Nanobody design against a colicin E3-like ribonuclease domain

Target, from a Mycobacteriales colicin E3-like ribonuclease domain-containing protein: MTYTPLPRDSPFLAGLERVSRNGGPHRFRDDDYIYEYDPTHGGELEIYNRQGYHRGVANVMTGEVIKPAVKGRRIDV

Starting nanobody: QVQLVESGGGLVQAGGSLRLSCAASGFTSSSPVIAWYRQAPGKEREWVAAINVRNGVAKYADSVKGRFTISRDNAKNTVYLQMNSLKPEDTAVYYCYVFRGGQYWGQGTQVTVSA

A model of the two together, with the target as the first chain:
């Protein structure tokens, strides 16, 4: 298992608004979703709807959905 | 709604060049990222390049760095993939892709590079 730091030059992340937080994963958002960076698995984005329910996992560079939603996974919004 | 149309594919000899276009329509505001993917017969689809169309931040897969350049023409809502020094292993159907409230794929354009 490898830790991949948040990429500094992702085209997809550059289009997102960074959410300020006290601790926890790096969090971003757009009009539709909230994204949290997962440094495992080579670096991935966890996608959540605006109510905090998981919708899938995306490629950090492109936003391509690469894994489906995990039932019961959620975040505080 | 969102539509993506690729063009510019064709047959070219190794060492040659092609420029692909991805025309985007159905957006009401700027599309944040357009990506190119490719798929060769019997292989999984692979990412090639992506560009943030608002600020021009671009990124490339290692297999194409130094040979391919992604760019945007804001007036035409079109993203280009300039492919230079083409190799037979670049032969694939090339797709453009957008994630904006959902996943959108173009229909693809065939690129064939002969030895």
């Amino acid at each position: 298992m490898t830790y991949t730091p948040l990429p500094r030059d992702s085209p997809f992340l550059a289009g997102l608004e960074r959410v300020s937080r006290n601790g926890g994963p790096h969090r971003f958002r757009d009009d539709d979703y909230i994204y949290e960076y997962d440094p495992t698995h080579g670096g991935e984005l966890e996608i959540y709807n605006r109510q905090g329910y998981h919708r899938g996992v995306a490629n950090v560079m492109t936003g391509e959905v690469i894994k489906p939603a995990v039932k019961g996974r959620r975040i505080d919004v | 709604q969102v539509q993506l149309v690729e063009s510019g594919g064709g047959l070219v000899q190794a060492g040659g060049s092609l420029r692909l276009s991805c025309a985007a329509s159905g957006f009401t505001s700027s599309s944040p990222v357009i990506a190119w993917y490719r798929q060769a017969p019997g292989k999984e689809r692979e990412w090639v390049a992506a560009i943030n169309v608002r600020n021009g931040v671009a990124k490339y897969a290692d297999s194409v760095k130094g040979r391919f350049t992604i760019s945007r023409d804001n007036a035409k809502n079109t993203v280009y993939l300039q492919m230079n020094s083409l190799k037979p292993e670049d032969t694939a159907v090339y797709y453009c892709y957008v994630f904006r409230g959902g996943q959108y794929w173009g229909q693809g354009t065939q690129v064939t590079v002969s030895a």

The site combined the target's Asp9, Pro11 and Phe12, a loop from Met61 to Val65, and a patch including Tyr33, Tyr35 and Ile47, next to the acidic Asp30 to Asp32. The nanobody met it with all three CDRs and with framework residues Tyr37, Trp47 and Trp105. Numbering is sequential along each chain, with no antibody scheme applied. All structures and binding outcomes here were computed, not measured. Each round edited the reference, meaning the best design so far, and was compared with it.

Round 1 tried A50M+Y97F, which was strongly disfavored by the calculation. The binder's Ala50 had rested against target Pro11, while its Tyr97 hydrogen-bonded to the backbone of target Gly63. Methionine adds bulk and phenylalanine lacks the hydroxyl, but the variant could not be placed reliably, and either edit might have been responsible.

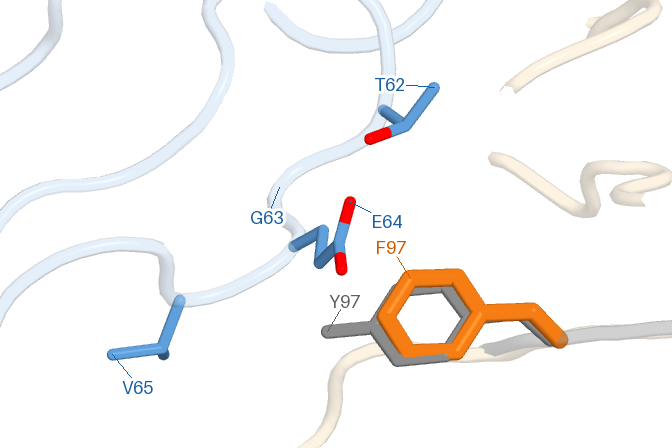
Y97F, overlaid on the earlier design's pose, near target Thr62 to Val65, with the old side chain gray, the new one orange and target residues blue. Each close-up shows one of several predicted models, with close polar atoms joined by dashes; the discussion ignores those that don't recur across predictions.

With A35L+Q103I in round 2, predicted affinity was lower. Ala35 in CDR1 had touched target Thr62, and Gln103 in CDR3 had hydrogen-bonded to the backbone of target Val65. The new binding mode was uncertain, though leucine needs more room than alanine and an isoleucine side chain cannot form that bond.

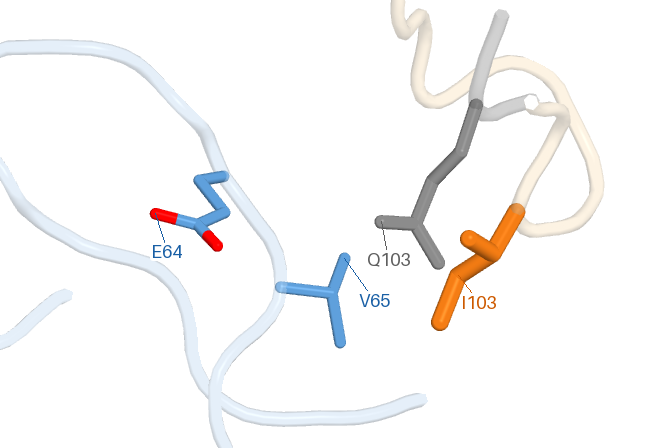
Q103I beside target Glu64 and Val65.

A35Y+F99W, in round 3, was predicted to impair binding severely. Phe99 in CDR3 had nestled among target Phe12, Tyr33, Tyr35, Ile47, Gly63 and Val65, a largely hydrophobic patch well suited to a phenyl ring. Both edits enlarged side chains already touching the target, so crowding is plausible, but no dependable pose emerged to show it.

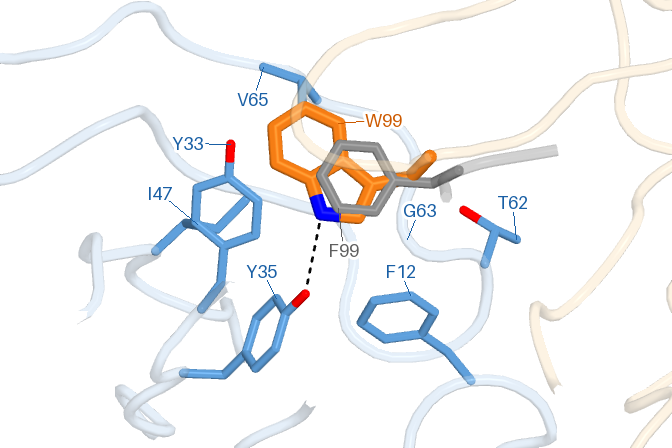
F99W among target Phe12, Tyr33, Tyr35, Ile47, Thr62, Gly63 and Val65.

In round 4, I51L+G101L weakened the modelled interaction. Ile51 in CDR2 had only grazed target Pro11, and Gly101 in CDR3 had done the same at target Asp32 and Tyr33. Such marginal contacts explain little, and the variant's placement was unresolved.

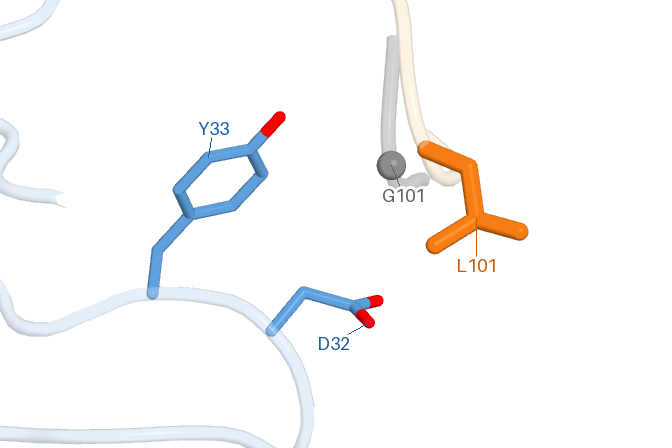
G101L near target Asp32 and Tyr33.

Round 5 introduced F99R+G101D and left predicted affinity about the same, so the reference stayed. Arg99 gave up most of the phenyl ring's packing but hydrogen-bonded to target Tyr35 and the Gly63 backbone, while the binder's Tyr97 lost its own bond to Gly63. Asp101 found no lasting partner. The new polar contacts may have offset the losses.

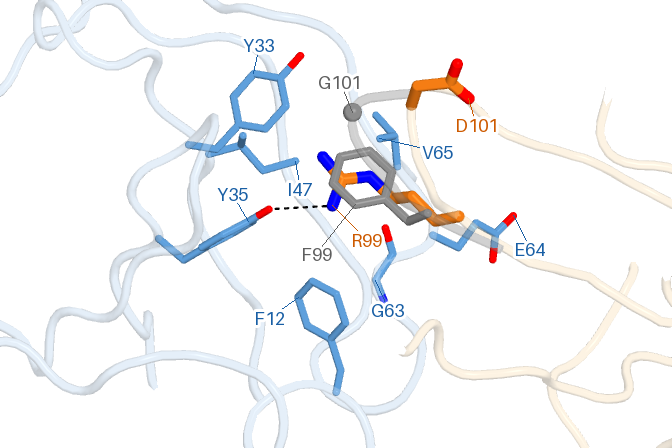
F99R+G101D with target Phe12, Tyr33, Tyr35, Ile47 and Gly63 to Val65.

The calculation disfavored A50Y+F99L in round 6. It put a large ring where the binder's Ala50 had met target Pro11, and replaced the ring at 99 with a smaller, branched side chain. With no trustworthy pose, crowding at one position could not be told from lost packing at the other.

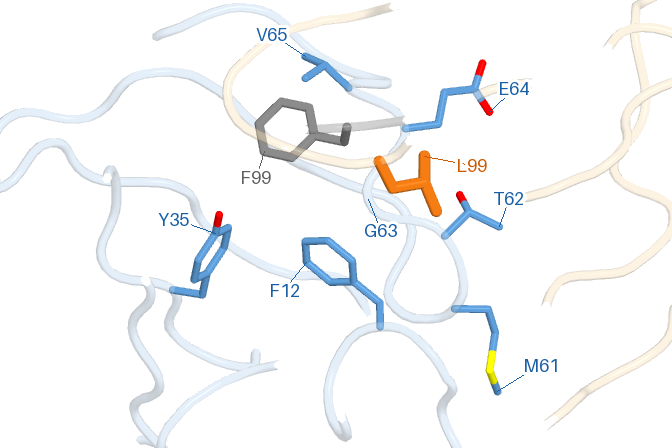
F99L, overlaid on the earlier design's pose, with target Phe12, Tyr35 and Met61 to Val65.

V57I+F99M, in round 7, was predicted to be harmless but brought no gain, and was not kept. Ile57 in CDR2 lay against target Pro11 as valine had. Met99 retained target Phe12, Tyr33, Gly63 and Val65 while losing Tyr35 and Ile47, suggesting that a flexible hydrophobic chain can cover enough of this patch.

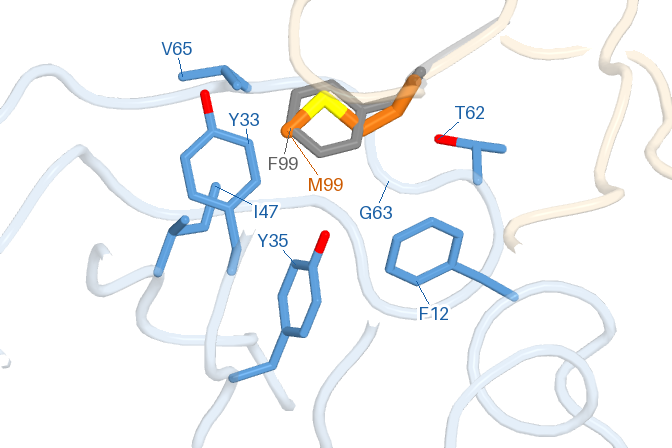
F99M among target Phe12, Tyr33, Tyr35, Ile47, Thr62, Gly63 and Val65.

Round 8 paired N55R+G101L, and predicted affinity fell. Asn55 in CDR2 had merely brushed target Ala14, Gly101 was similarly peripheral, and the variant had no well-defined pose. G101L had now appeared in two disfavored pairs, which cast suspicion on it without isolating it.

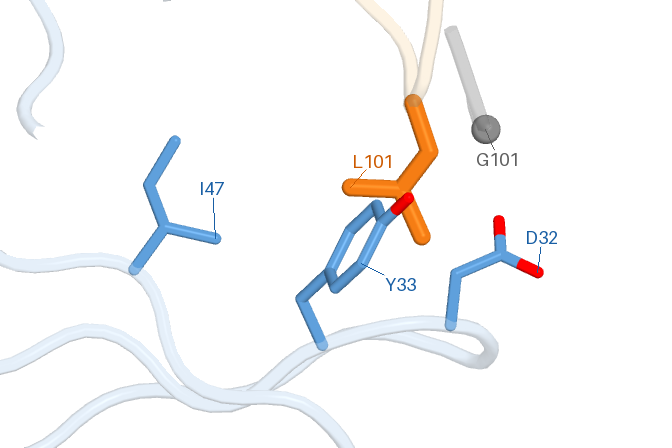
G101L, overlaid on the earlier design's pose, near target Asp32, Tyr33 and Ile47.

In round 9, V57L+Y97H was predicted to improve binding and became the reference. Leu57 reached target Asp9 as well as Pro11. His97 stayed against target Glu64 but gave up tyrosine's contact and hydrogen bond with Gly63, so that bond was evidently dispensable here. The binder's Ala50 also lost touch with Pro11. Leucine's longer reach or a polar imidazole beside the glutamate may have helped, but the edits were not separated.

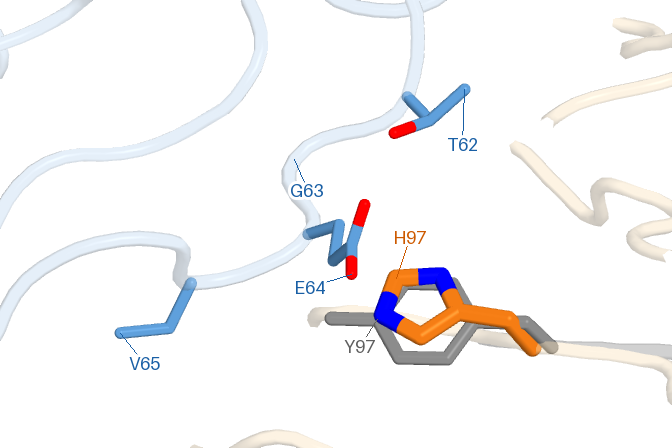
Y97H beside target Thr62 to Val65.

P32Q+R54H made little predicted difference in round 10 and was set aside. The binder's Pro32 had lain against target Gly15, which Arg54 just skimmed, and neither replacement held a consistent contact. This edge of the site seemed to contribute little.

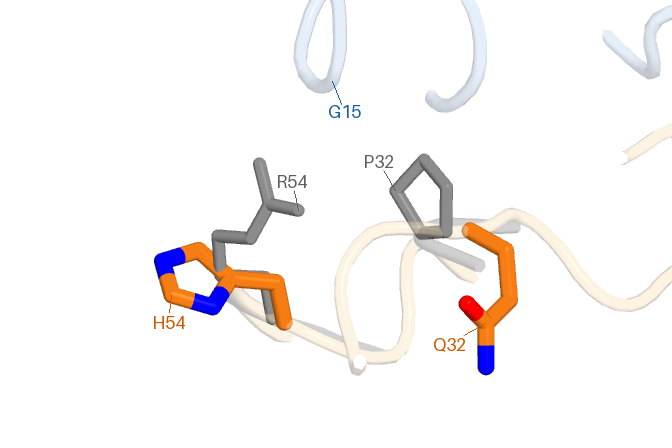
P32Q+R54H near target Gly15.

With F99Y+G101N in round 11, the modelled interaction became much weaker. Tyrosine added a hydroxyl to the ring occupying the target's hydrophobic patch, and asparagine added a side chain near target Asp32. A rigid ring might leave that hydroxyl poorly accommodated, but the pose was too uncertain to assign a cause.

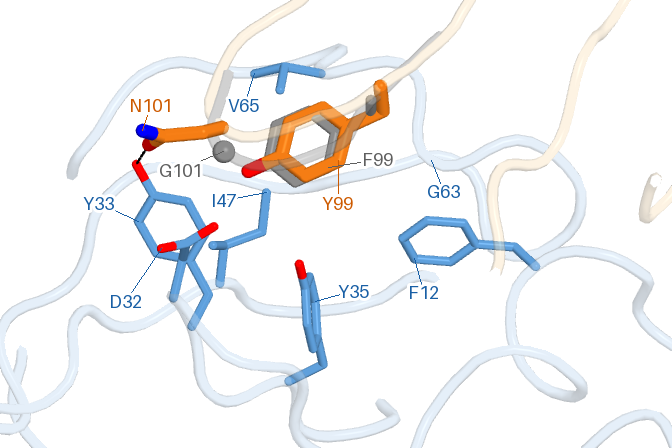
F99Y+G101N with target Phe12, Asp32, Tyr33, Tyr35, Ile47, Gly63 and Val65.

Round 12, A35F+R100F, was predicted to be very harmful. Phenylalanine at binder position 100 removed the charge behind a salt bridge to target Asp31, and at 35 it again put bulk where alanine had met target Thr62. No reliable complex was obtained, and both edits remained suspect.

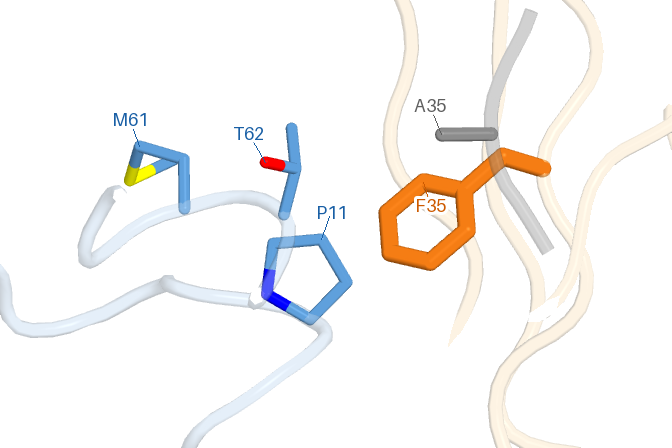
A35F near target Pro11, Met61 and Thr62.

S31I+A58L was favored by the calculation in round 13 and was carried forward. Neither original residue had a persistent target contact, and afterwards Ile31 in CDR1 only brushed target Gly15, and Leu58 in CDR2 target Pro11. These contacts hardly explain the gain. An indirect effect is possible, since in this new reference the binder's Arg100 formed salt bridges with target Asp30, Asp31 and Asp32, and the Gly101 backbone hydrogen-bonded to Asp32.

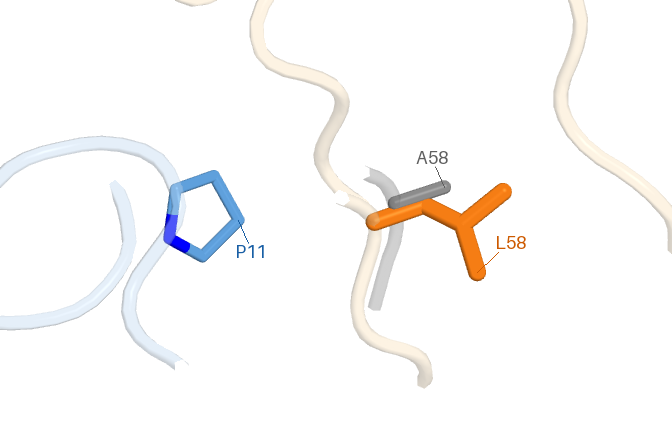
A58L near target Pro11.

Predicted affinity dropped sharply with F99V+R100F in round 14. Val99 kept only target Gly63 from the phenyl ring's surroundings, and Phe100 replaced the salt bridges with no stable contact. The binder's Leu57 also lost target Pro11, and Gly101 its bond to Asp32. CDR3 had thus surrendered both hydrophobic packing and charge pairing, which probably accounts for the size of the drop.

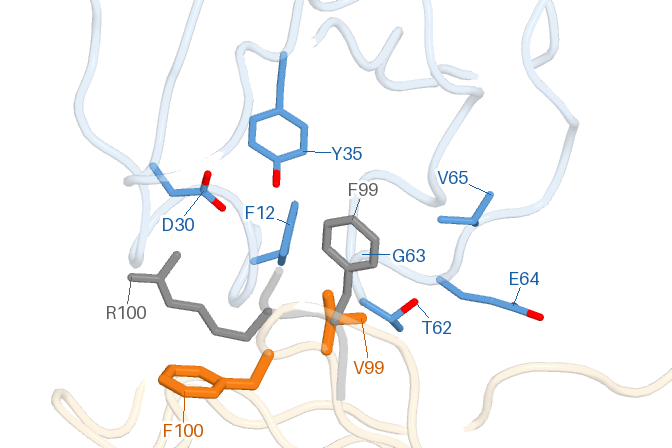
F99V+R100F with target Phe12, Asp30, Tyr35 and Thr62 to Val65.

In round 15, L58M+G101W was heavily disfavored by the calculation. Met58 grazed target Pro11 just as leucine had. Trp101 lay against target Asp32 and hydrogen-bonded to it, where glycine had bonded through its backbone. The contacts do not explain the loss, although a bulky indole might strain the loop or shield the carboxylate from water.

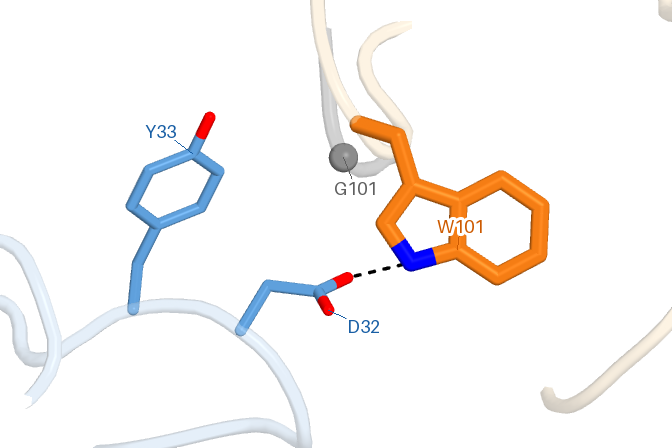
G101W beside target Asp32 and Tyr33.

Round 16 brought V33A+L58N, which strengthened the modelled interaction and was kept. Ala33 in CDR1 still met target Pro11 and Phe12, and Asn58 remained marginal at Pro11. The binder's Pro32 gained packing against target Phe12 and Gly15, while Leu57 lost Pro11. The smaller residue at 33 may have let CDR1 settle closer, though neither edit was tested alone.

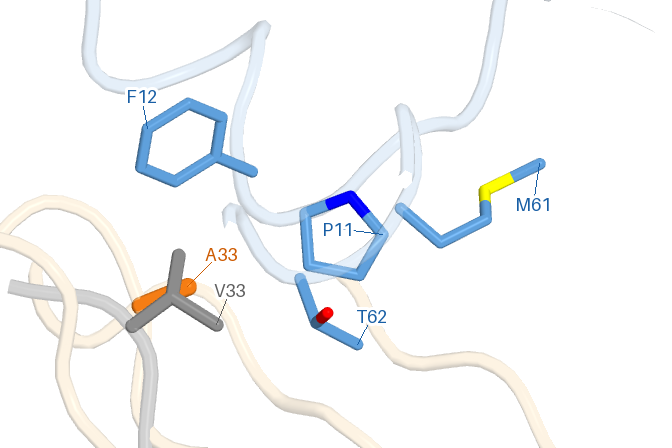
V33A with target Pro11, Phe12, Met61 and Thr62.

This was the best design overall, differing from the start by S31I+V33A+V57L+A58N+Y97H. The calculation favored it by a wide margin over the starting nanobody and placed its interface with confidence.

Final nanobody: QVQLVESGGGLVQAGGSLRLSCAASGFTSSIPAIAWYRQAPGKEREWVAAINVRNGLNKYADSVKGRFTISRDNAKNTVYLQMNSLKPEDTAVYYCHVFRGGQYWGQGTQVTVSA

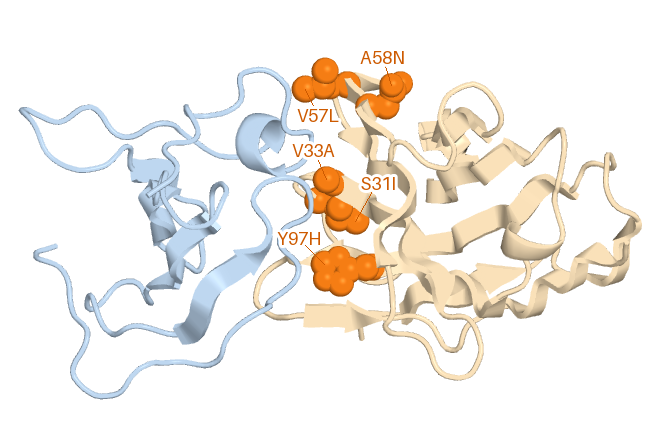
The whole final complex, with the target pale blue, the binder pale orange and side chains that differ from the start as orange spheres.

For this target, the predictions favor phenylalanine at binder position 99, in the patch around target Phe12, Tyr33, Tyr35, Ile47 and Val65, with Arg100 and Gly101 facing the acidic loop. Variants with methionine or arginine at 99 held level, whereas those with tryptophan, tyrosine, leucine or valine were disfavored. They also favor small residues where the surfaces meet closely, with binder Ala33 and Ala50 at target Pro11 and Ala35 at target Thr62, along with Leu57 by target Asp9 and His97 by target Glu64.

The best model retained a polar network: binder Tyr37 to target Thr62 and Glu64, Lys59 to Asp9, and Asn52 and Gln103 to the backbones of Pro11 and Val65. Framework Trp47 and Trp105 added packing, although of these residues only Gln103 was ever varied. The calculations argue against bulk at binder positions 35 and 50, large hydrophobic residues at 101, and trading Arg100 for phenylalanine. Because every edit came with a partner, each preference is an inference from pairs.